Substitutions at the interface of a nanobody and a fungal catalase-related protein

The target is a catalase immune-responsive domain-containing protein from leotiomyceta, and the sequence used may be a single domain of it. The site is a largely helical surface bordered by loops.

Target sequence: MSPQARENTCHNTAKYLNFVQFPEIQTDYLAQIYNISPDYAQGVFDRLREQKFTMEEIKAKAEDAHTWYREKKFLSSDDSN

Starting nanobody: QVQLQESGGGLVQAGGSLRLSCVASGRTISTDIMVWFRQAPGKERKFVAAITLEYTKYAESVKGRFTISRDNAKNTVHLQMNSLKPEDTAVYYCHSRSLRDFRHYWGKGTQVTVSS

Every structure and binding outcome here is computed rather than measured. Numbering is sequential along each chain, not by an antibody scheme. Each variant is made from, and compared with, the best design so far, called the parent sequence.

The first variant combines L53Y and Y55H in the binder's CDR2 loop. Leu53 has no consistent target contact, while Tyr55 lies against target Met1, Ser37 and Tyr40. The pair seems to help predicted binding and is carried forward. His55 keeps the same partners, and Tyr53 reaches target Thr9 and Tyr40 and hydrogen-bonds to Asn12. These added contacts may explain the gain, but the two substitutions are not separated.

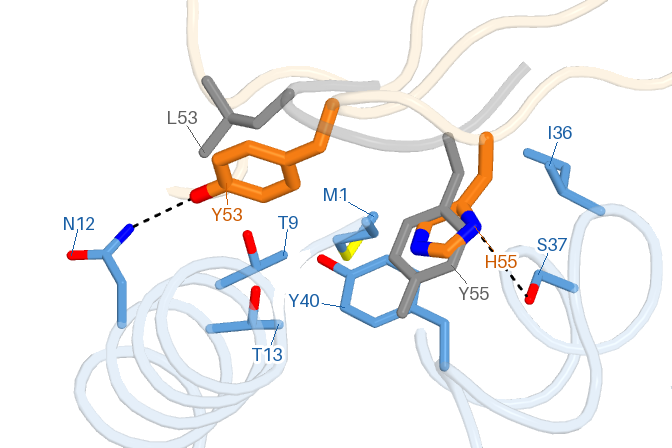
L53Y and Y55H near target Met1, Thr9, Asn12, Ser37 and Tyr40, with old side chains gray, new ones orange and target residues blue. The close-ups each come from a single predicted structure, whose polar contacts are dashed; only those that persist from model to model count as bonds in the text.

R97E replaces a CDR3 arginine that forms a salt bridge with target Asp28, hydrogen-bonds to Gln32 and rests against Tyr29 and Gln32. The substitution is strongly destabilizing for the modelled complex. No reliable binding arrangement emerges, plausibly because glutamate puts a negative charge beside Asp28.

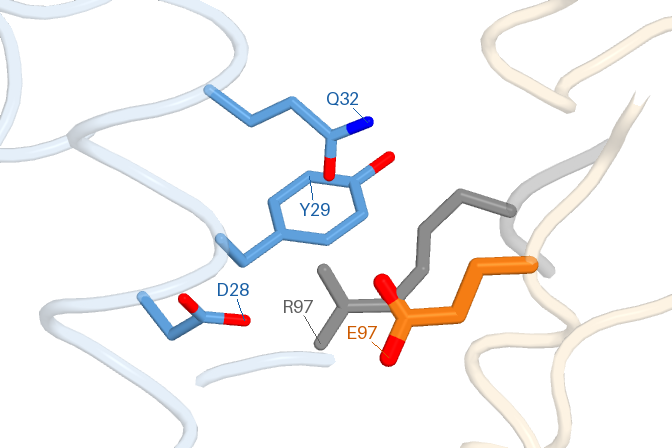
R97E overlaid on the parent pose, with target Asp28, Tyr29 and Gln32.

F102Y adds a hydroxyl to a CDR3 ring that sits among target Leu17, Val20, Ile25 and Tyr29. When introduced, it severely impairs predicted binding. The binder cannot be placed with confidence, and this nonpolar pocket probably offers the hydroxyl neither room nor a hydrogen-bond partner.

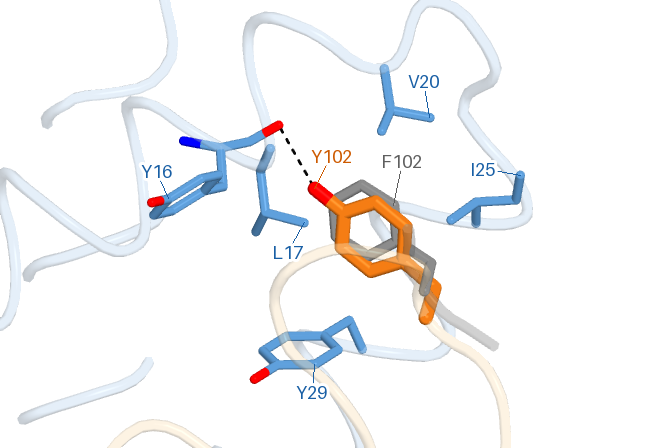
F102Y with target Tyr16, Leu17, Val20, Ile25 and Tyr29.

K57H and L99Y are made together. Lys57 in CDR2 touches target Ile36, and Leu99 in CDR3 touches target Thr13, Tyr16 and Tyr29. For computed binding, the pair is very harmful. The geometry becomes uncertain. Tyrosine may be too bulky for the leucine's space, but either substitution could be responsible.

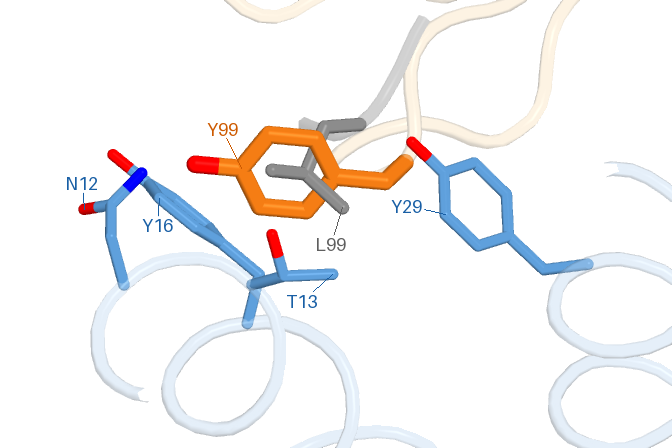
L99Y overlaid on the parent pose, with target Asn12, Thr13, Tyr16 and Tyr29.

R100G removes a CDR3 side chain that leans on target Tyr16. This variant roughly matches the parent sequence in predicted binding and is not kept. Glycine only grazes Tyr16, suggesting that the arginine contact contributes little.

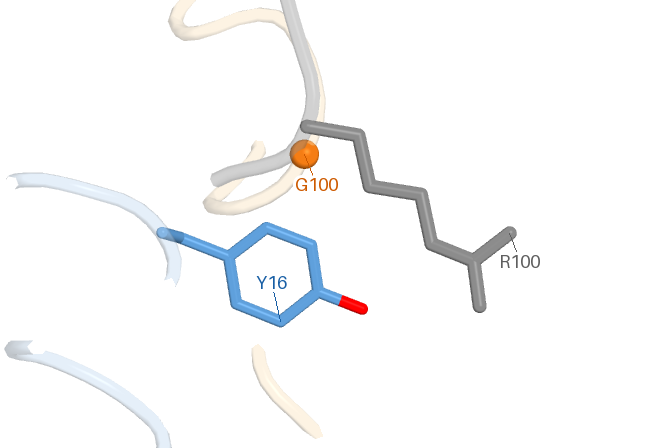
R100G beside target Tyr16.

K57L puts leucine in place of the binder lysine next to target Ile36. It seems to hurt predicted binding badly, leaving no dependable pose. Leucine would normally suit an isoleucine neighbor, so lysine probably supplies more than nonpolar contact, perhaps through its charge or flexibility.

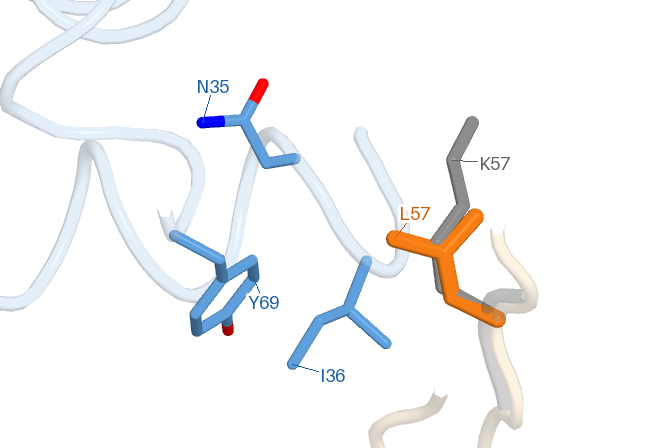
K57L overlaid on the parent pose, with target Asn35, Ile36 and Tyr69.

T52V exchanges a hydroxyl for a methyl group where CDR2 meets target Ile36 and Tyr40. It is stabilizing for the modelled complex and joins the parent sequence. Valine keeps both partners as the pose shifts. A fully nonpolar side chain of the same shape likely suits these hydrophobic neighbors better.

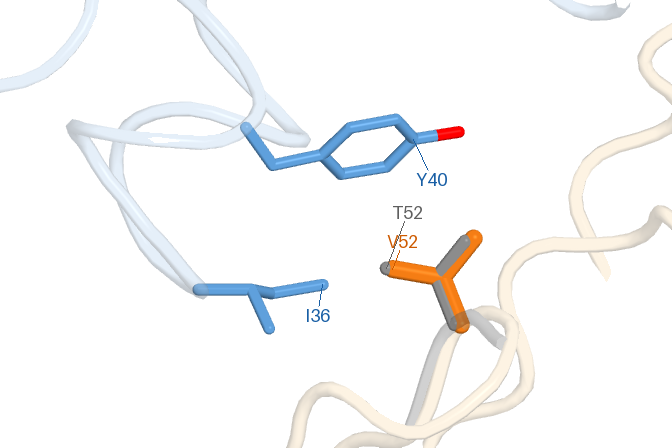
T52V with target Ile36 and Tyr40.

Y58M alters a CDR2 tyrosine that makes no lasting target contact. It has no appreciable effect on predicted binding and is not retained. Methionine also stays clear of the target, which probably explains the tolerance.

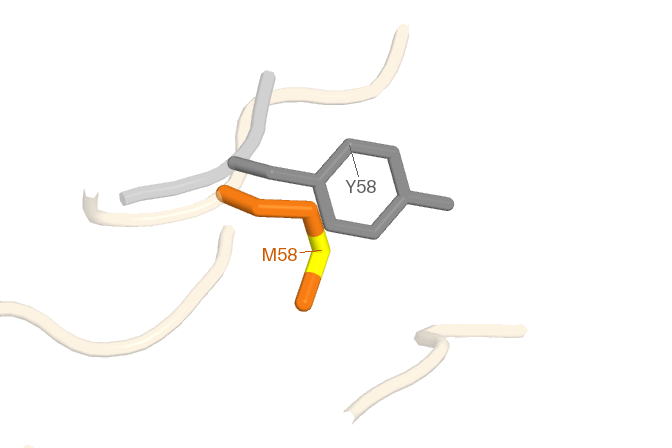
Y58M, with no target residue close enough to draw.

K57E reverses the charge of the binder residue beside target Ile36. For predicted binding, this is very harmful. No trustworthy pose results. Together with K57L, this suggests a need for lysine's positive charge, although its contact with Ile36 does not explain such a need.

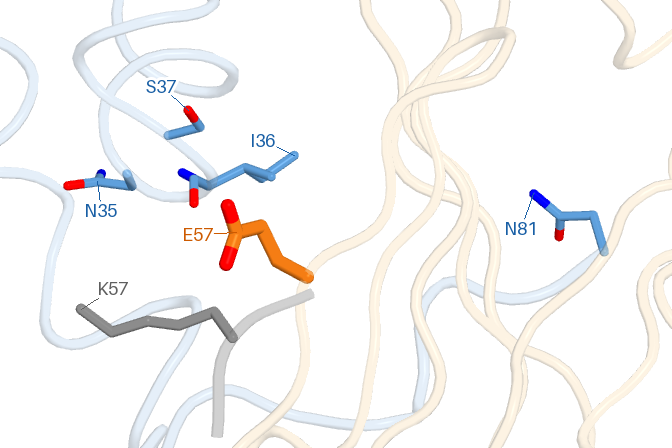
K57E with target Asn35, Ile36, Ser37 and Asn81.

E54Q neutralizes a CDR2 glutamate that touches target Met1. The variant is about level with the parent sequence in computed binding and is set aside. Glutamine keeps the contact, so the charge appears dispensable.

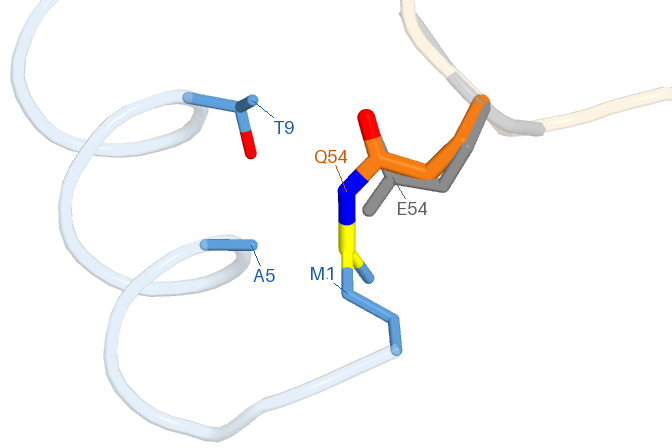
E54Q with target Met1, Ala5 and Thr9.

H55V shrinks the binder side chain facing target Met1, Ser37 and Tyr40. It seems not to matter for predicted binding, and histidine stays. Valine retains Met1 and Tyr40 in a shifted pose. Binder Tyr53 loses its Asn12 hydrogen bond and Tyr40 contact, and binder Arg100 leaves Tyr16, so none of these interactions appears essential.

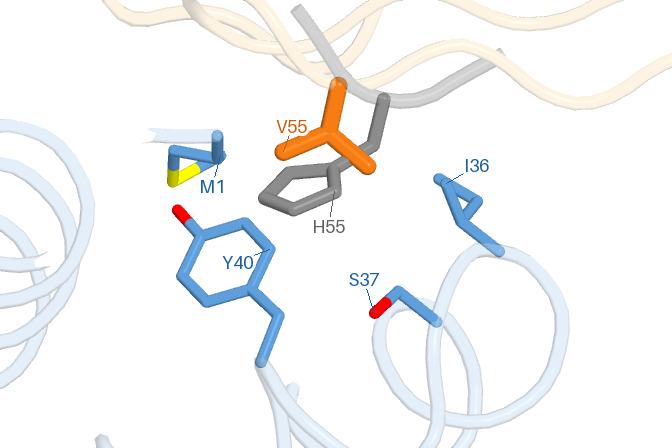
H55V with target Met1, Ile36, Ser37 and Tyr40.

A50Q lengthens a CDR2 side chain that sits against target Ile36. It is strongly destabilizing for the modelled complex. The binder's placement becomes unreliable, probably because glutamine cannot fit where the two proteins approach closely.

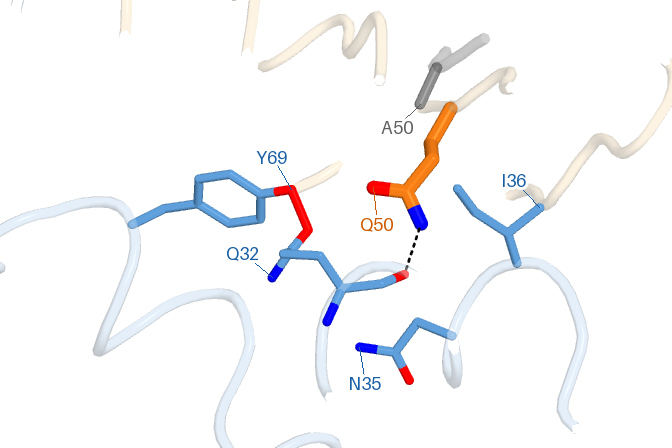
A50Q with target Gln32, Asn35, Ile36 and Tyr69.

R100G recurs in the Val52 parent sequence, where the arginine both touches and hydrogen-bonds to target Tyr16. It leaves predicted binding essentially unchanged and is not adopted. Glycine again makes only glancing contact, so even the hydrogen bond seems to bring little net benefit.

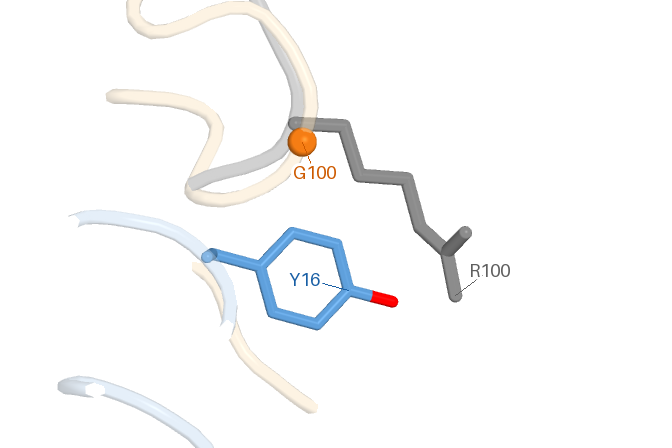
R100G with target Tyr16.

A50S adds a hydroxyl to the binder alanine beside target Ile36. For computed binding it is inconsequential, and alanine remains. Serine keeps the contact in a shifted pose, where binder Phe47 meets target His66 and binder Lys57 hydrogen-bonds to the backbone of target Asn35. Set against A50Q, this suggests that size matters more here than polarity.

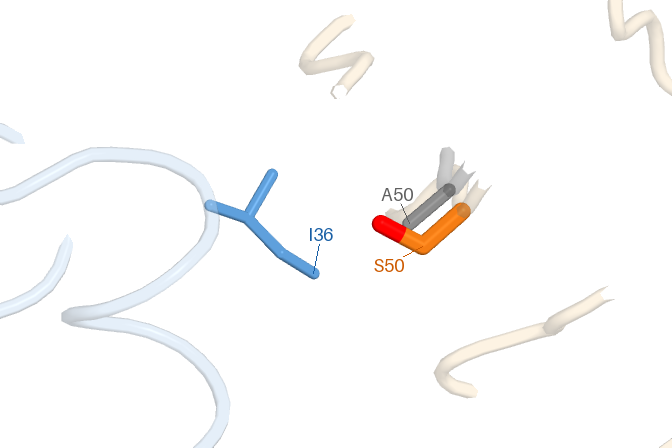
A50S beside target Ile36.

H55Y restores the starting residue where binder His55 contacts target Met1, Ser37 and Tyr40. This variant outperforms the parent sequence in predicted binding and replaces it. Tyrosine has the same partners, though the pose shifts and binder Tyr53 leaves Tyr40. The larger ring may cover this patch better than histidine or valine. The result also hints that the first variant's gain comes from L53Y.

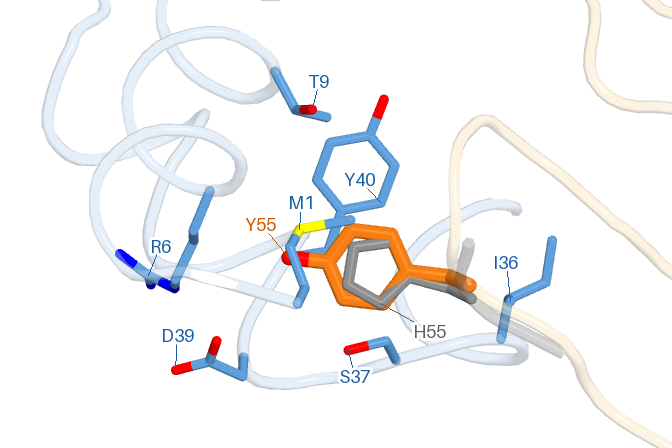
H55Y with target Met1, Arg6, Ser37, Asp39 and Tyr40.

I33F enlarges a CDR1 residue that touches target Tyr29, Gln32 and the target's own Ile33. It seems to hurt predicted binding. Phenylalanine keeps those partners and adds target Ile36, but binder Ala50 loses its Ile36 contact. The ring may wedge apart surfaces that otherwise fit closely.

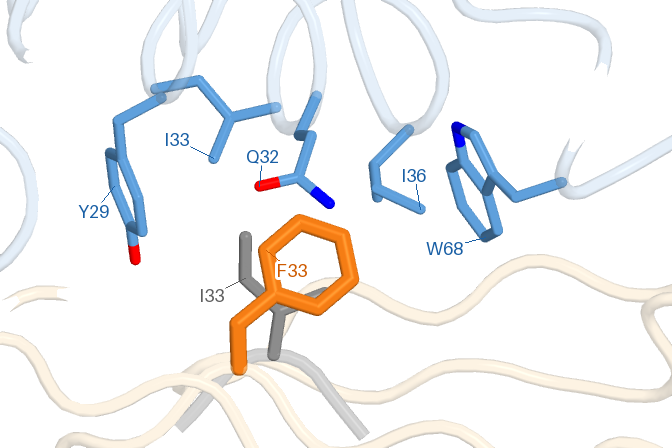
Binder I33F with target Tyr29, Gln32, Ile33, Ile36 and Trp68.

Y53D is paired with Y55H. Binder Tyr53 touches target Thr9 and hydrogen-bonds to Asn12, while binder Tyr55 covers Met1, Ser37 and Tyr40. The pair is destabilizing for the modelled complex. Asp53 touches and hydrogen-bonds to Thr9 but loses Asn12, His55 keeps the tyrosine's partners, and binder Val52 gains target Ile33. Undoing H55Y could account for the decline, so aspartate's own effect is unclear.

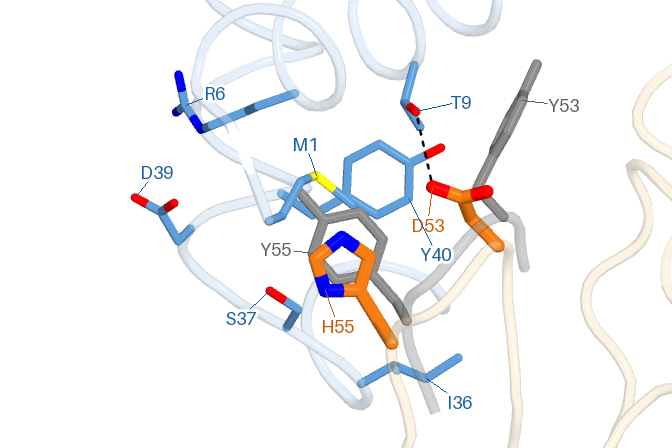
Y53D and Y55H with target Met1, Arg6, Thr9, Ser37 and Tyr40.

F102D replaces the CDR3 ring now surrounded by target Tyr16, Leu17, Val20, Ile25 and Tyr29. It severely impairs predicted binding. Aspartate reaches only Ile25, and binder Arg97 no longer packs against target Gln32. A short, charged side chain likely leaves the pocket unfilled and is costly to bury.

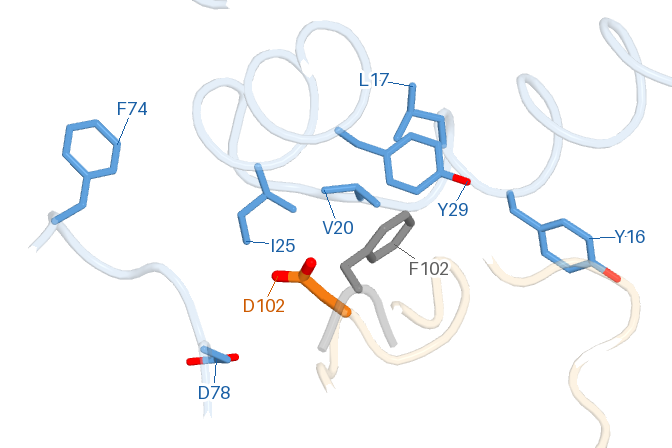
F102D with target Tyr16, Leu17, Val20, Ile25 and Tyr29.

Y53R and R97L together replace the binder tyrosine at target Thr9 and Asn12 and the binder arginine at target Asp28, Tyr29 and Gln32. For predicted binding, the combination is very harmful. Arg53 touches Thr9 and Tyr40 without bonding to Asn12, and binder Lys57 gains a hydrogen bond to the target Asn35 backbone. Leu97 stays against Tyr29 and Gln32 but forms neither salt bridge nor hydrogen bond. That loss is a plausible cause, consistent with R97E, though Y53R may contribute.

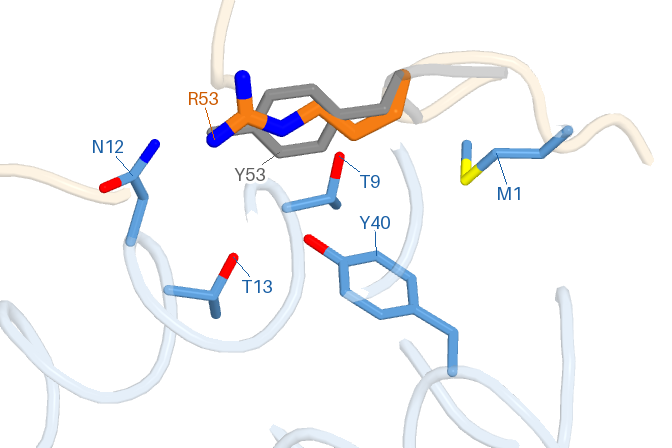
Y53R with target Met1, Thr9, Asn12, Thr13 and Tyr40.

The best design carries T52V and L53Y, with position 55 back at tyrosine. Its predicted binding is far better than that of the starting nanobody, and its interface is modelled with confidence.

Final sequence: QVQLQESGGGLVQAGGSLRLSCVASGRTISTDIMVWFRQAPGKERKFVAAIVYEYTKYAESVKGRFTISRDNAKNTVHLQMNSLKPEDTAVYYCHSRSLRDFRHYWGKGTQVTVSS

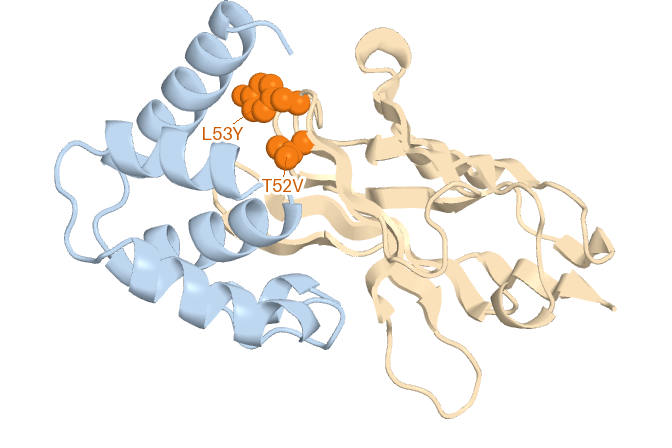
The final complex, with the target pale blue, the binder pale orange and the T52V and L53Y side chains as orange spheres.

The predictions favor a binder that fills this target's nonpolar surfaces without crowding them. In CDR3, they favor phenylalanine at 102 for the pocket around target Leu17, Val20, Ile25 and Tyr29, and arginine at 97 for target Asp28 and Gln32. In CDR2, they favor a small residue at 50, nonpolar valine at 52 and lysine at 57 around target Ile36. Tyrosine is preferred at 55, against target Met1 and Tyr40, and probably at 53, although that position is never varied alone. Binder Leu99 and the contacts of binder Val35, Phe37, Phe47 and His104 with the target's Trp68, Tyr69 and Phe74 patch extend the interface, but their individual importance is unknown.

Binder positions 54, 58 and 100 tolerate the substitutions tried. The predictions argue against extra bulk at 33, a long side chain at 50, a hydroxyl or negative charge at 102, and loss of the positively charged residues at 57 and 97.